# Fitting a minibinder to a Bradyrhizobium solute-binding protein

How does a small protein hold a surface that offers greasy helix faces, exposed strand backbone and scattered charges? Nonpolar patches need a close fit, while polar groups need partners to replace the water they lose. That is the problem posed by our target, a solute-binding protein family 3/N-terminal domain-containing protein from Bradyrhizobium diazoefficiens.

Target sequence: MIADREAQGETHLRISKPYYRTGVALAVPSASTLTSFKSLNEHTKVGVQVGSVAAMIISQRHVPTSTFGFESDSLEALSNNEIDAAAVTPTVASYFNLTHPDKALRILDRDESTVDLNWNVAVGMVRPDDALREAMDGALDRLRTDGTVDRIYKSYGVVLQAPR

Starting binder, 81 residues: GRAALFALPEEILADDEPYEIFIVNADDPDAPVVSVTFARVNGRLVVSARLLPPDRPLDRPLPASAEVVDGDIRITVDPDR

Modelled complex:
Amino acid sequence: MIADREAQGETHLRISKPYYRTGVALAVPSASTLTSFKSLNEHTKVGVQVGSVAAMIISQRHVPTSTFGFESDSLEALSNNEIDAAAVTPTVASYFNLTHPDKALRILDRDESTVDLNWNVAVGMVRPDDALREAMDGALDRLRTDGTVDRIYKSYGVVLQAPR
Amino acid sequence: GRAALFALPEEILADDEPYEIFIVNADDPDAPVVSVTFARVNGRLVVSARLLPPDRPLDRPLPASAEVVDGDIRITVDPDR
Repeated sequence: MIADREAQGETHLRISKPYYRTGVALAVPSASTLTSFKSLNEHTKVGVQVGSVAAMIISQRHVPTSTFGFESDSLEALSNNEIDAAAVTPTVASYFNLTHPDKALRILDRDESTVDLNWNVAVGMVRPDDALREAMDGALDRLRTDGTVDRIYKSYGVVLQAPR
Repeated sequence: GRAALFALPEEILADDEPYEIFIVNADDPDAPVVSVTFARVNGRLVVSARLLPPDRPLDRPLPASAEVVDGDIRITVDPDR
């Protein structure tokens, strides 16, 4: 566990090269008039995952929030009209739609201009030697360039972006 | 949103020795999002994954699977339902 290694006072994650980019989107009911994060106001209750950056950013804009342990819980609440929108990763929302076609939600375009809501993904390792780091970067590059990443995320209804 | 796909070279994995890696936001690498542990046990890859939110760690297992492709272990961590 990373927490156990941090208790030793010397543990620090070394990361691979980033291999894809993701972020937070809004999911809304099909009939919703919401069009973006900018549409949110004091009358729009947004489901957020506990401890997430989205929770902090949305609440700082004085938008009311409901807090959930999992993003899928917020989507269930949204589908039951308990909240007006949910801030979730697009893969979770797309998977919900694939598995609940009678309750399909609109997934609004991500706000790429909000740096804190979009990020590159990498693999973290504890004190890897140089050979492991190089081998990991190679494996991730093969995964990305052979189309496997795109193919798998497409099965969730998502087109991934290259890291920036 | 915790769907993750990653790969690592098979050669790093010794039999019956678990190995742990983390999925991270590259801009905040000391706050990992997912912990993935895997090992080869009796010739089979065994994988488990946990969600690690930045402020409040949740010790809940995530569905995960692994396969070997051309000497790489490819691991998928399924999204939370």

All structures and outcomes here come from computation, not experiment. Each variant makes its swaps in the binder and is compared with the best design so far.

## Leu5 to Met, Phe6 to Trp, Arg74 to Tyr

In the binder's first strand, Leu5 touches target Leu143, Thr148, Val149 and Ile152, and Phe6 touches target Tyr19 and Val123. Arg74 forms a salt bridge with target Asp146. What do these swaps do to predicted binding?

It becomes much weaker. The binder shifts, leaving Met5 with only target Ile152, Trp6 with Val123 and Tyr74 with Leu143. The new shapes may fit poorly, but no single swap can be blamed.

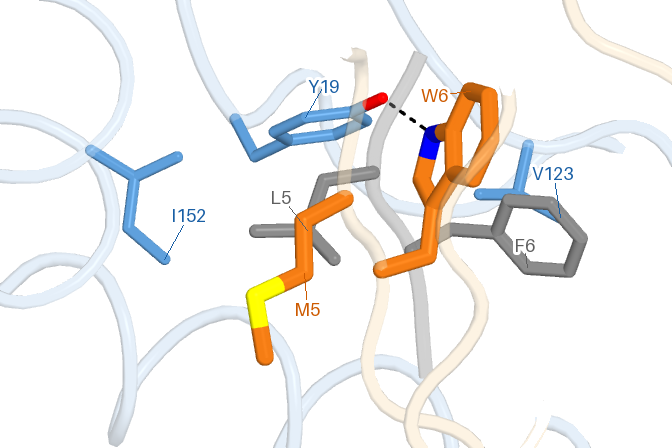
Leu5 to Met and Phe6 to Trp by target Tyr19, Val123 and Ile152, with the old binder overlaid on the new pose (old side chains gray, new orange, target blue). Only one of the repeated predictions is pictured each time, with dashes for its possible hydrogen bonds; the text goes by what most predictions agree on, which may be fewer bonds.

## Leu5 to Tyr, Glu20 to Trp

Besides packing, Leu5 hydrogen-bonds through its backbone to target Tyr19 and Tyr153. Glu20, in the second strand, has no steady partner. Do two aromatic replacements favour predicted binding?

They disfavour it. The binder docks differently, with Tyr5 by target Arg5 and Glu10, and Trp20 against target Trp119 and Val121. Either ring might upset the original fit.

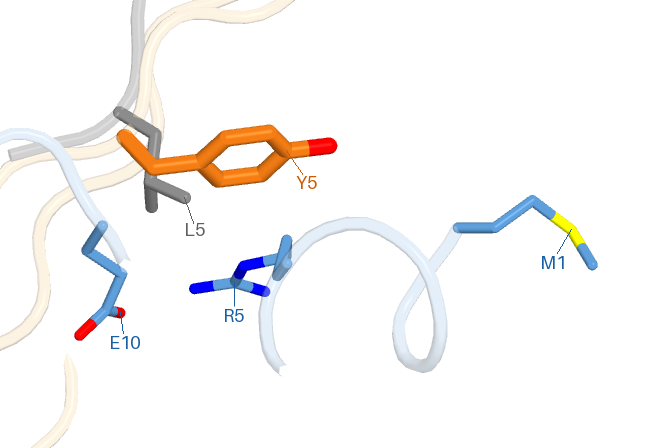
Leu5 to Tyr by target Met1, Arg5 and Glu10, with the old binder overlaid.

## Pro9 to Glu

Pro9, in the first strand, rests on Ala135 in a target helix. What should we expect from glutamate?

Binding is likely to be greatly impaired. Glu9 finds no steady partner, the binder shifts, and backbone hydrogen bonds from its Ala3 and Leu5 disappear. A compact, rigid ring probably suits this nonpolar spot better than a flexible, charged chain.

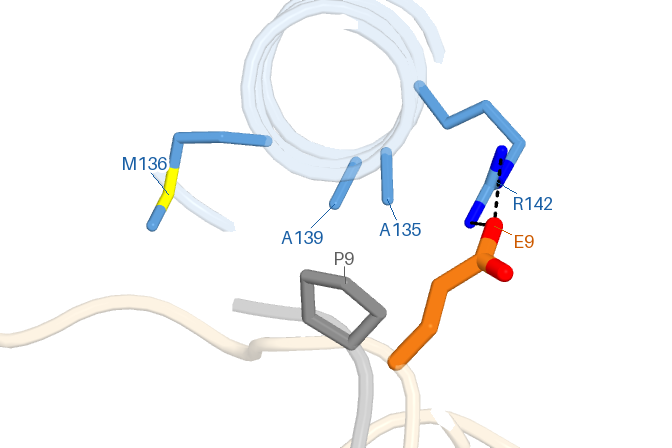
Pro9 to Glu by target Ala135, Met136, Ala139 and Arg142.

## Asn25 to Arg

Asn25, in the second strand, lies against target Trp119. Is arginine harmful or helpful?

Helpful, the prediction says, and it carries forward. Arg25 still touches Trp119, while binder Arg60 gains a salt bridge to target Asp73. Arginine's long chain and flat tip may cover the ring better, though the contacts leave the cause open.

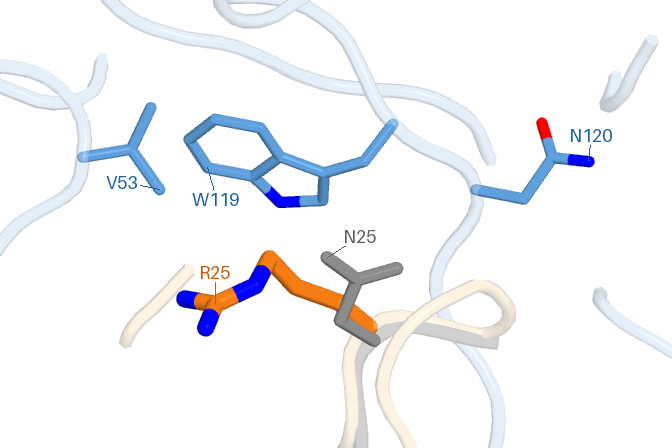
Asn25 to Arg by target Val53, Trp119 and Asn120.

## Leu51 to Asn, Asp72 to Ser

Both sit in strands: Leu51 touches target Phe70, and Asp72 pairs with target Arg142. Should these swaps worry us?

Yes, binding is predicted to worsen sharply. Neither replacement holds a contact, and the binder shifts. Lost nonpolar packing, lost charge pairing or both could be responsible.

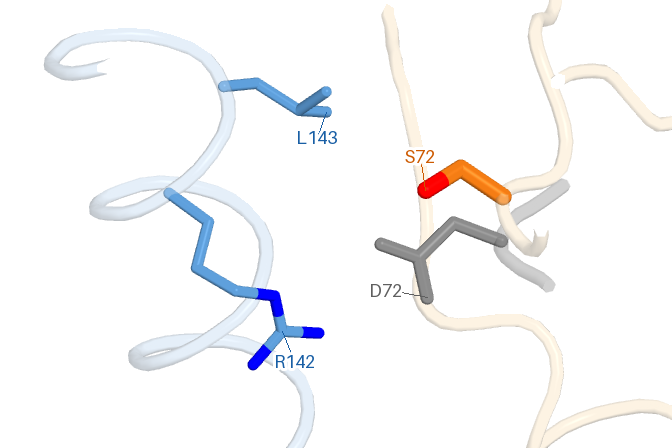
Asp72 to Ser by target Arg142 and Leu143.

## Leu8 to Met, Asp78 to Trp, Asp80 to Asn

Leu8 touches target Met136. In the binder's tail, Asp78 hydrogen-bonds to target Tyr156, and Asp80 to target Glu71 and Ser72. Are these swaps likely to harm binding?

Yes, the model predicts harm. Met8 and Trp78 keep their neighbours and Asn80 touches target Phe70, but those hydrogen bonds vanish. Binder Leu5 also loses some packing, so the cause may be spread out.

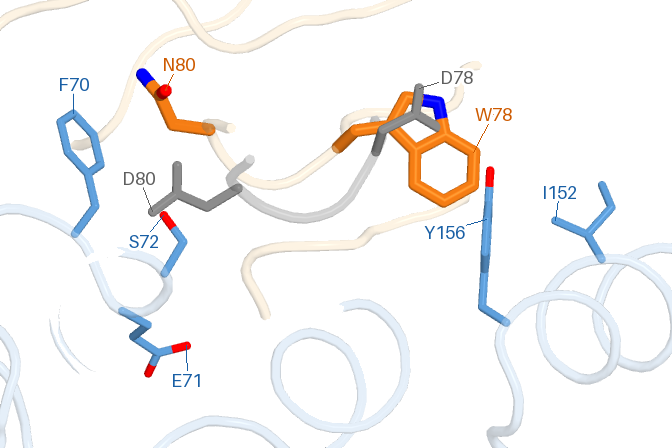
Asp78 to Trp and Asp80 to Asn by target Phe70, Glu71, Ser72 and Tyr156.

## Arg74 to Tyr

Arg74, in the sixth strand, lies on target Leu143 and pairs with Asp146. What does tyrosine alone do to predicted binding?

It weakens it. Tyr74 has no steady contact, and binder residues 3 to 5 lose backbone hydrogen bonds. The stiff ring may disturb how the first strand sits.

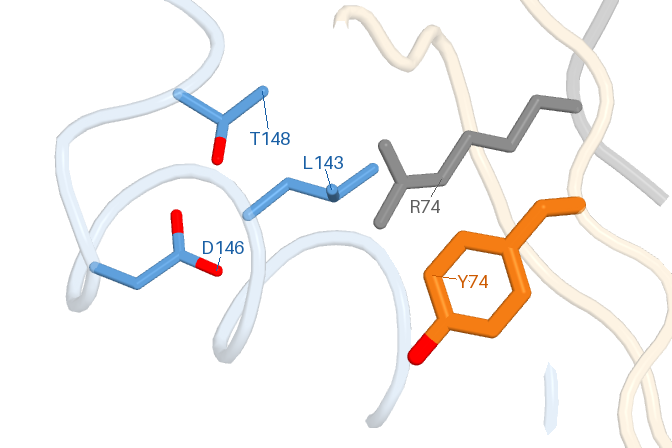
Arg74 to Tyr by target Leu143, Asp146 and Thr148.

## Arg2 to Pro, Ala3 to Pro

In the opening loop, Arg2 hydrogen-bonds to target Gln49, and Ala3's backbone to target Tyr20 and Tyr153. Do two prolines favour binding or disfavour it?

The prediction favours them, and both stay. Pro2 nestles against target Thr91, Val92, Tyr95 and Tyr156; Pro3 meets Ile152, Tyr153 and Tyr156. Prolines stiffen a chain and pack well on aromatic rings, which may explain their joint benefit.

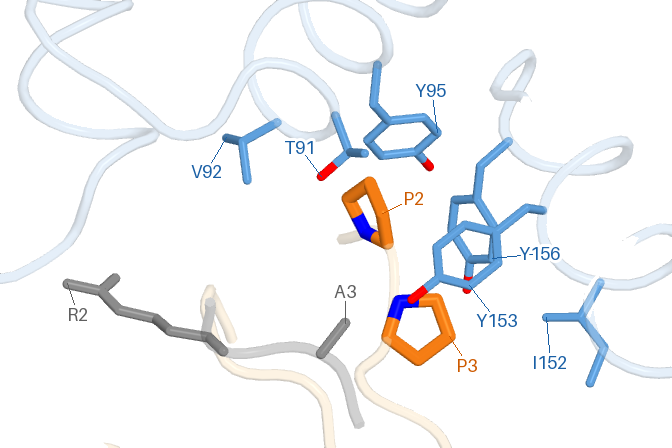
Arg2 to Pro and Ala3 to Pro by target Val92, Tyr95, Tyr153 and Tyr156, with the old binder overlaid.

## Ile21 to Val

Ile21, in the second strand, touches target Val123. What should we expect from trimming one carbon?

Predicted binding is comparable, and the swap is not kept. Val21 still reaches Val123, so the extra carbon seems dispensable.

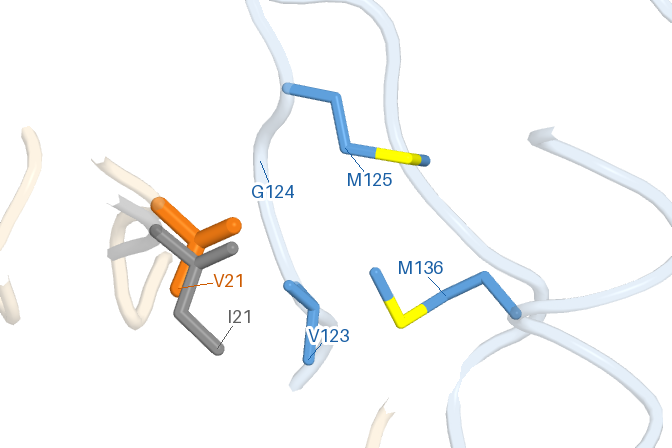
Ile21 to Val by target Val123, Gly124, Met125 and Met136.

## Phe6 to Pro, Phe22 to Val, Arg25 to Asn

Phe6 touches target Tyr19 and Val123, Phe22 covers target Leu13 and Gly124, and Arg25 meets target Val53 and Trp119. Are these swaps harmful or helpful?

Very harmful, by prediction. The binder docks differently, with Pro6 by target His12 and Leu13, and Asn25 by Val126. Val22 makes only backbone bonds. Losing two rings and reversing an earlier gain could all contribute.

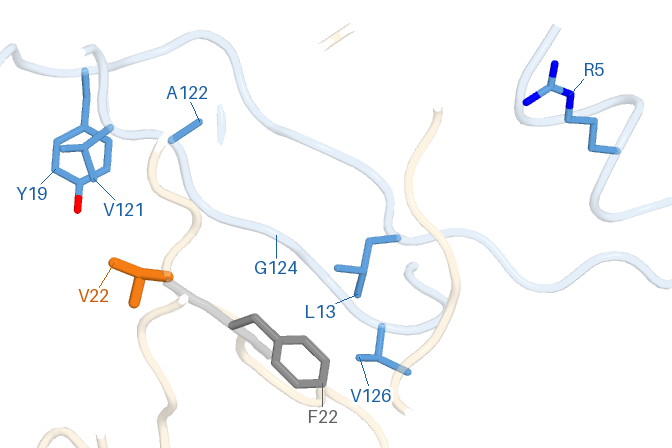
Phe22 to Val by target Leu13, Val121, Ala122 and Gly124.

## Ile21 to Lys, Phe22 to Leu

Ile21 rests on target Val123, while Phe22 pairs its backbone with target Gly124. Is there reason to worry?

Yes, predicted binding falls steeply. The model cannot place the binder reliably, so there are no contacts to interpret. A charge against valine is one suspect, and the lost ring another.

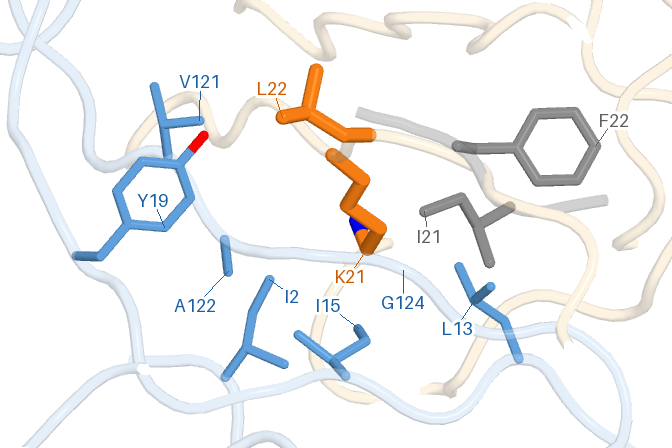
Ile21 to Lys and Phe22 to Leu by target Leu13, Ile15, Ala122 and Gly124.

## Leu5 to Arg, Pro18 to Ile, Arg81 to Asn

Leu5 touches target Val149, Ile152 and Tyr153. Loop residue Pro18 has no steady partner, and terminal Arg81 meets target Phe70 and Asp73. Is harm to binding likely?

Yes, harm is predicted. In a different pose, Arg5 lies by target Glu10, Ile18 meets target Asp116 and Trp119, and Asn81 is unattached. Leucine's nonpolar site may reject a charge, though that swap is not tested alone.

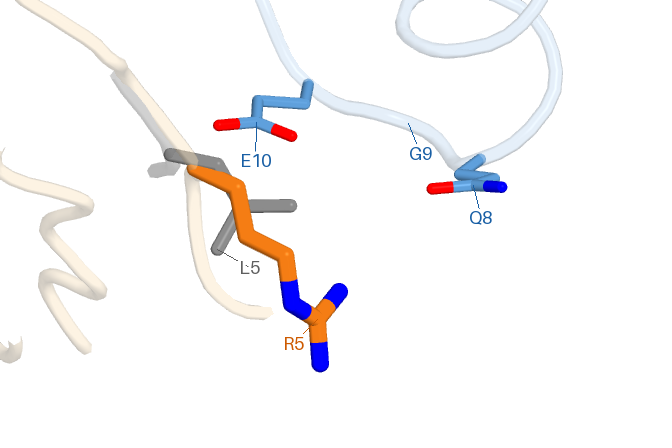
Leu5 to Arg by target Gln8, Gly9 and Glu10, with the old binder overlaid.

## Ala4 to Glu, Leu8 to Val, Ile21 to Val

Ala4 only grazes target Tyr20 and Tyr153, Leu8 touches target Met136, and Ile21 touches target Val123. What happens to predicted binding?

It becomes stronger, and all three swaps carry forward. Glu4 hydrogen-bonds to target Tyr19 and Tyr20, whose hydroxyls suit a carboxylate, and both valines keep their partners. Val21 alone changed little, suggesting that Glu4, Val8 or the combination supplies the gain.

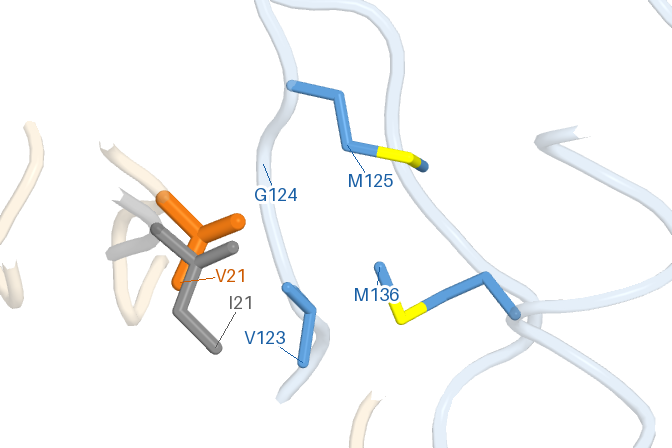
Ile21 to Val by target Val123, Gly124, Met125 and Met136.

## Ala7 to Glu, Ile12 to Leu, Tyr19 to Phe

Ala7 fits against target Ala139 and Leu143, and loop residue Ile12 against target Leu132. Binder Tyr19 brushes target Met125, Val126 and Leu132. Do these swaps favour predicted binding?

They disfavour it. The pose changes, bringing Glu7 to target Thr11 and His12, and both Leu12 and Phe19 to target Ile15. Glutamate may be too large and polar for alanine's niche, but the others could matter too.

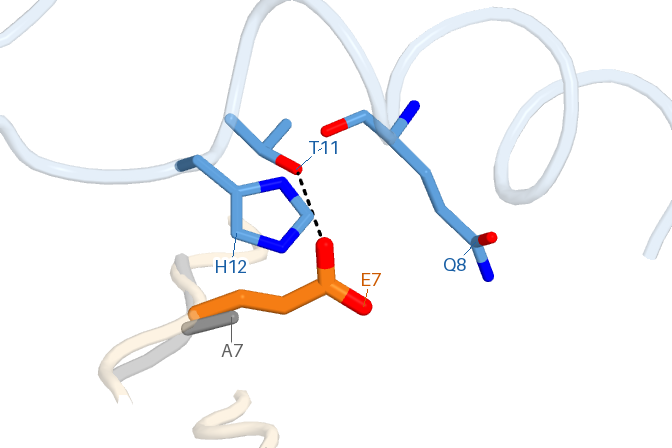
Ala7 to Glu by target Gln8, Thr11 and His12, with the old binder overlaid.

## Arg56 to Ser, Leu58 to Val, Arg81 to Phe

All three lie in loops. Arg56 skims target Val50 and Gly51, Leu58 has no steady partner, and Arg81 touches target Phe70. What should we expect?

Binding is likely comparable, and the swaps are not kept. Ser56 and Val58 make no lasting contact, and Phe81 takes over at Phe70. These peripheral positions seem tolerant.

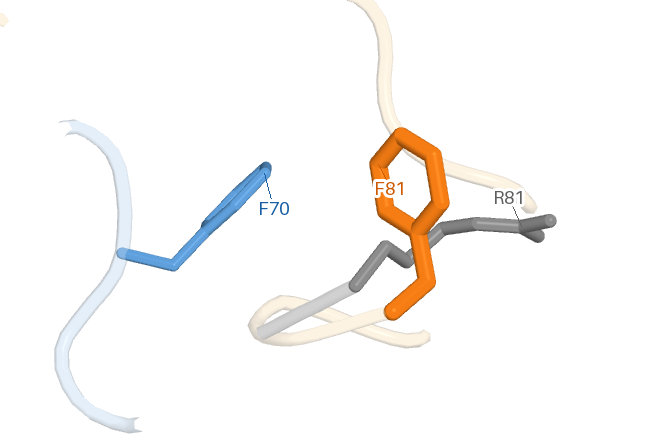
Arg81 to Phe by target Phe70.

## Tyr19 to Ile

Binder Tyr19, in the second strand, makes only glancing contact around target Val126. Is isoleucine harmful or helpful?

Harmful, according to the prediction. The binder docks differently, with Ile19 just reaching target Trp119 and Asn120. Such faint contacts do not explain the loss. The variant containing Phe19 also moved, so tyrosine may support the binder's own shape.

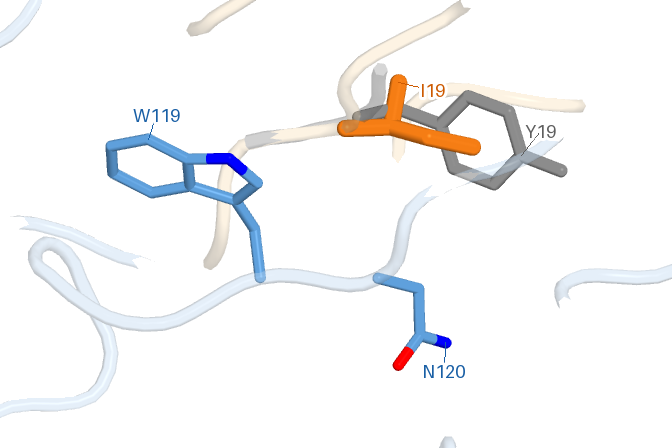
Tyr19 to Ile by target Trp119 and Asn120, with the old binder overlaid.

## Arg74 to Gly

Arg74 touches target Leu143, pairs with Asp146 and hydrogen-bonds to Thr148. Should removing its side chain worry us?

No, predicted binding hardly changes, though the swap is not kept. Gly74 contacts nothing steadily, so the salt bridge seems optional here. Tyrosine's earlier penalty may therefore reflect its shape more than the lost charge.

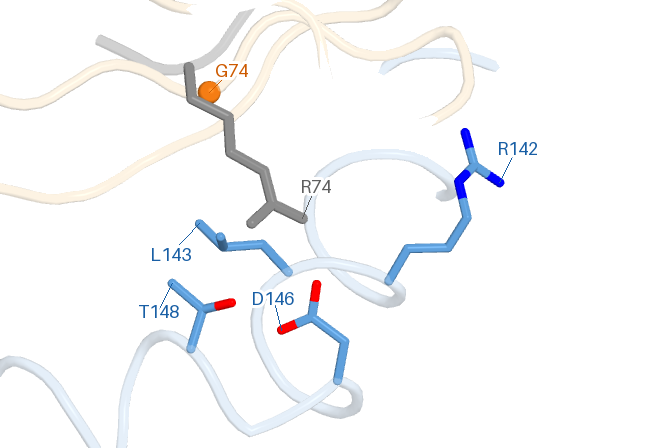
Arg74 to Gly by target Arg142, Leu143, Asp146 and Thr148.

## Asp30 to His, Asp80 to Trp

Loop residue Asp30 grazes target His12 and Leu13. Asp80 hydrogen-bonds to target Ser72 but sits near the like-charged Glu71. Are these swaps likely to harm binding?

No, they are predicted to be neutral and are not kept. His30 brushes target Ile2, while Trp80 packs on target Gln49, Ser52, Glu71 and Val92. Binder Glu4 loses its hydrogen bond to target Tyr19, so gains and losses may cancel.

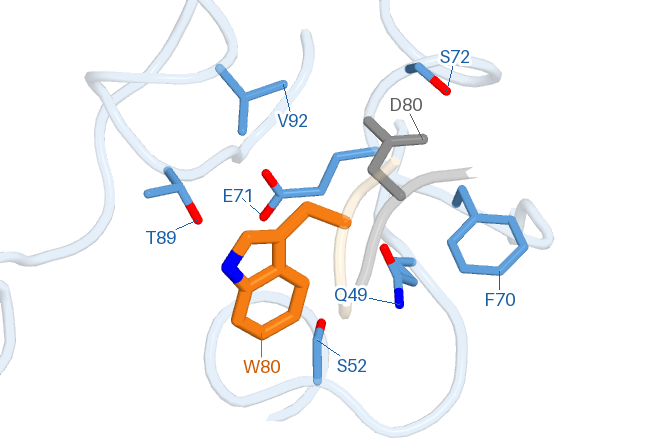
Asp80 to Trp by target Gln49, Ser52, Glu71, Ser72 and Val92.

## What this target wants

The overall best design carries Pro2, Pro3, Glu4, Val8, Val21 and Arg25. Its interface is confidently modelled, and it is predicted to bind far better than the start.

Final binder: GPPELFAVPEEILADDEPYEVFIVRADDPDAPVVSVTFARVNGRLVVSARLLPPDRPLDRPLPASAEVVDGDIRITVDPDR

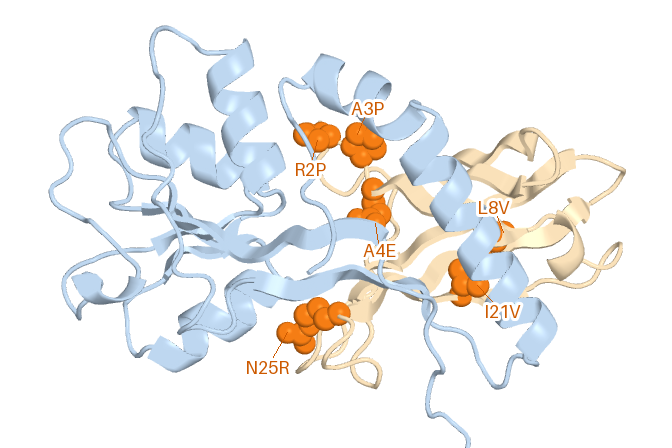
The final complex, with the target pale blue, the binder pale orange and changed side chains as orange spheres.

The predictions favour a rigid opening, with binder Pro2 and Pro3 among target Tyr95, Tyr153 and Tyr156, followed by Glu4 bonding to target Tyr19 and Tyr20. Along the first strand, they favour Leu5 against target Ile152, Phe6 against Val123, and compact nonpolar residues at 7 to 9 against the helix bearing Ala135, Met136 and Ala139. Of these positions, only Pro9 is tested alone.

In the second strand, the favoured pattern is binder Tyr19, valine or isoleucine at 21, Phe22 over target Leu13, and Arg25 on target Trp119. Backbone hydrogen bonds from binder residues 22, 24 and 26 pair with target Gly124, Ala122 and Asn120.

The predictions argue against charges at the nonpolar contacts, replacing Leu5 or either phenylalanine, tyrosine at 74, and removing Leu51 and Asp72 together. Binder positions 30, 56, 58, 80 and 81 appear more forgiving, and extra contacts there do not guarantee better predicted binding.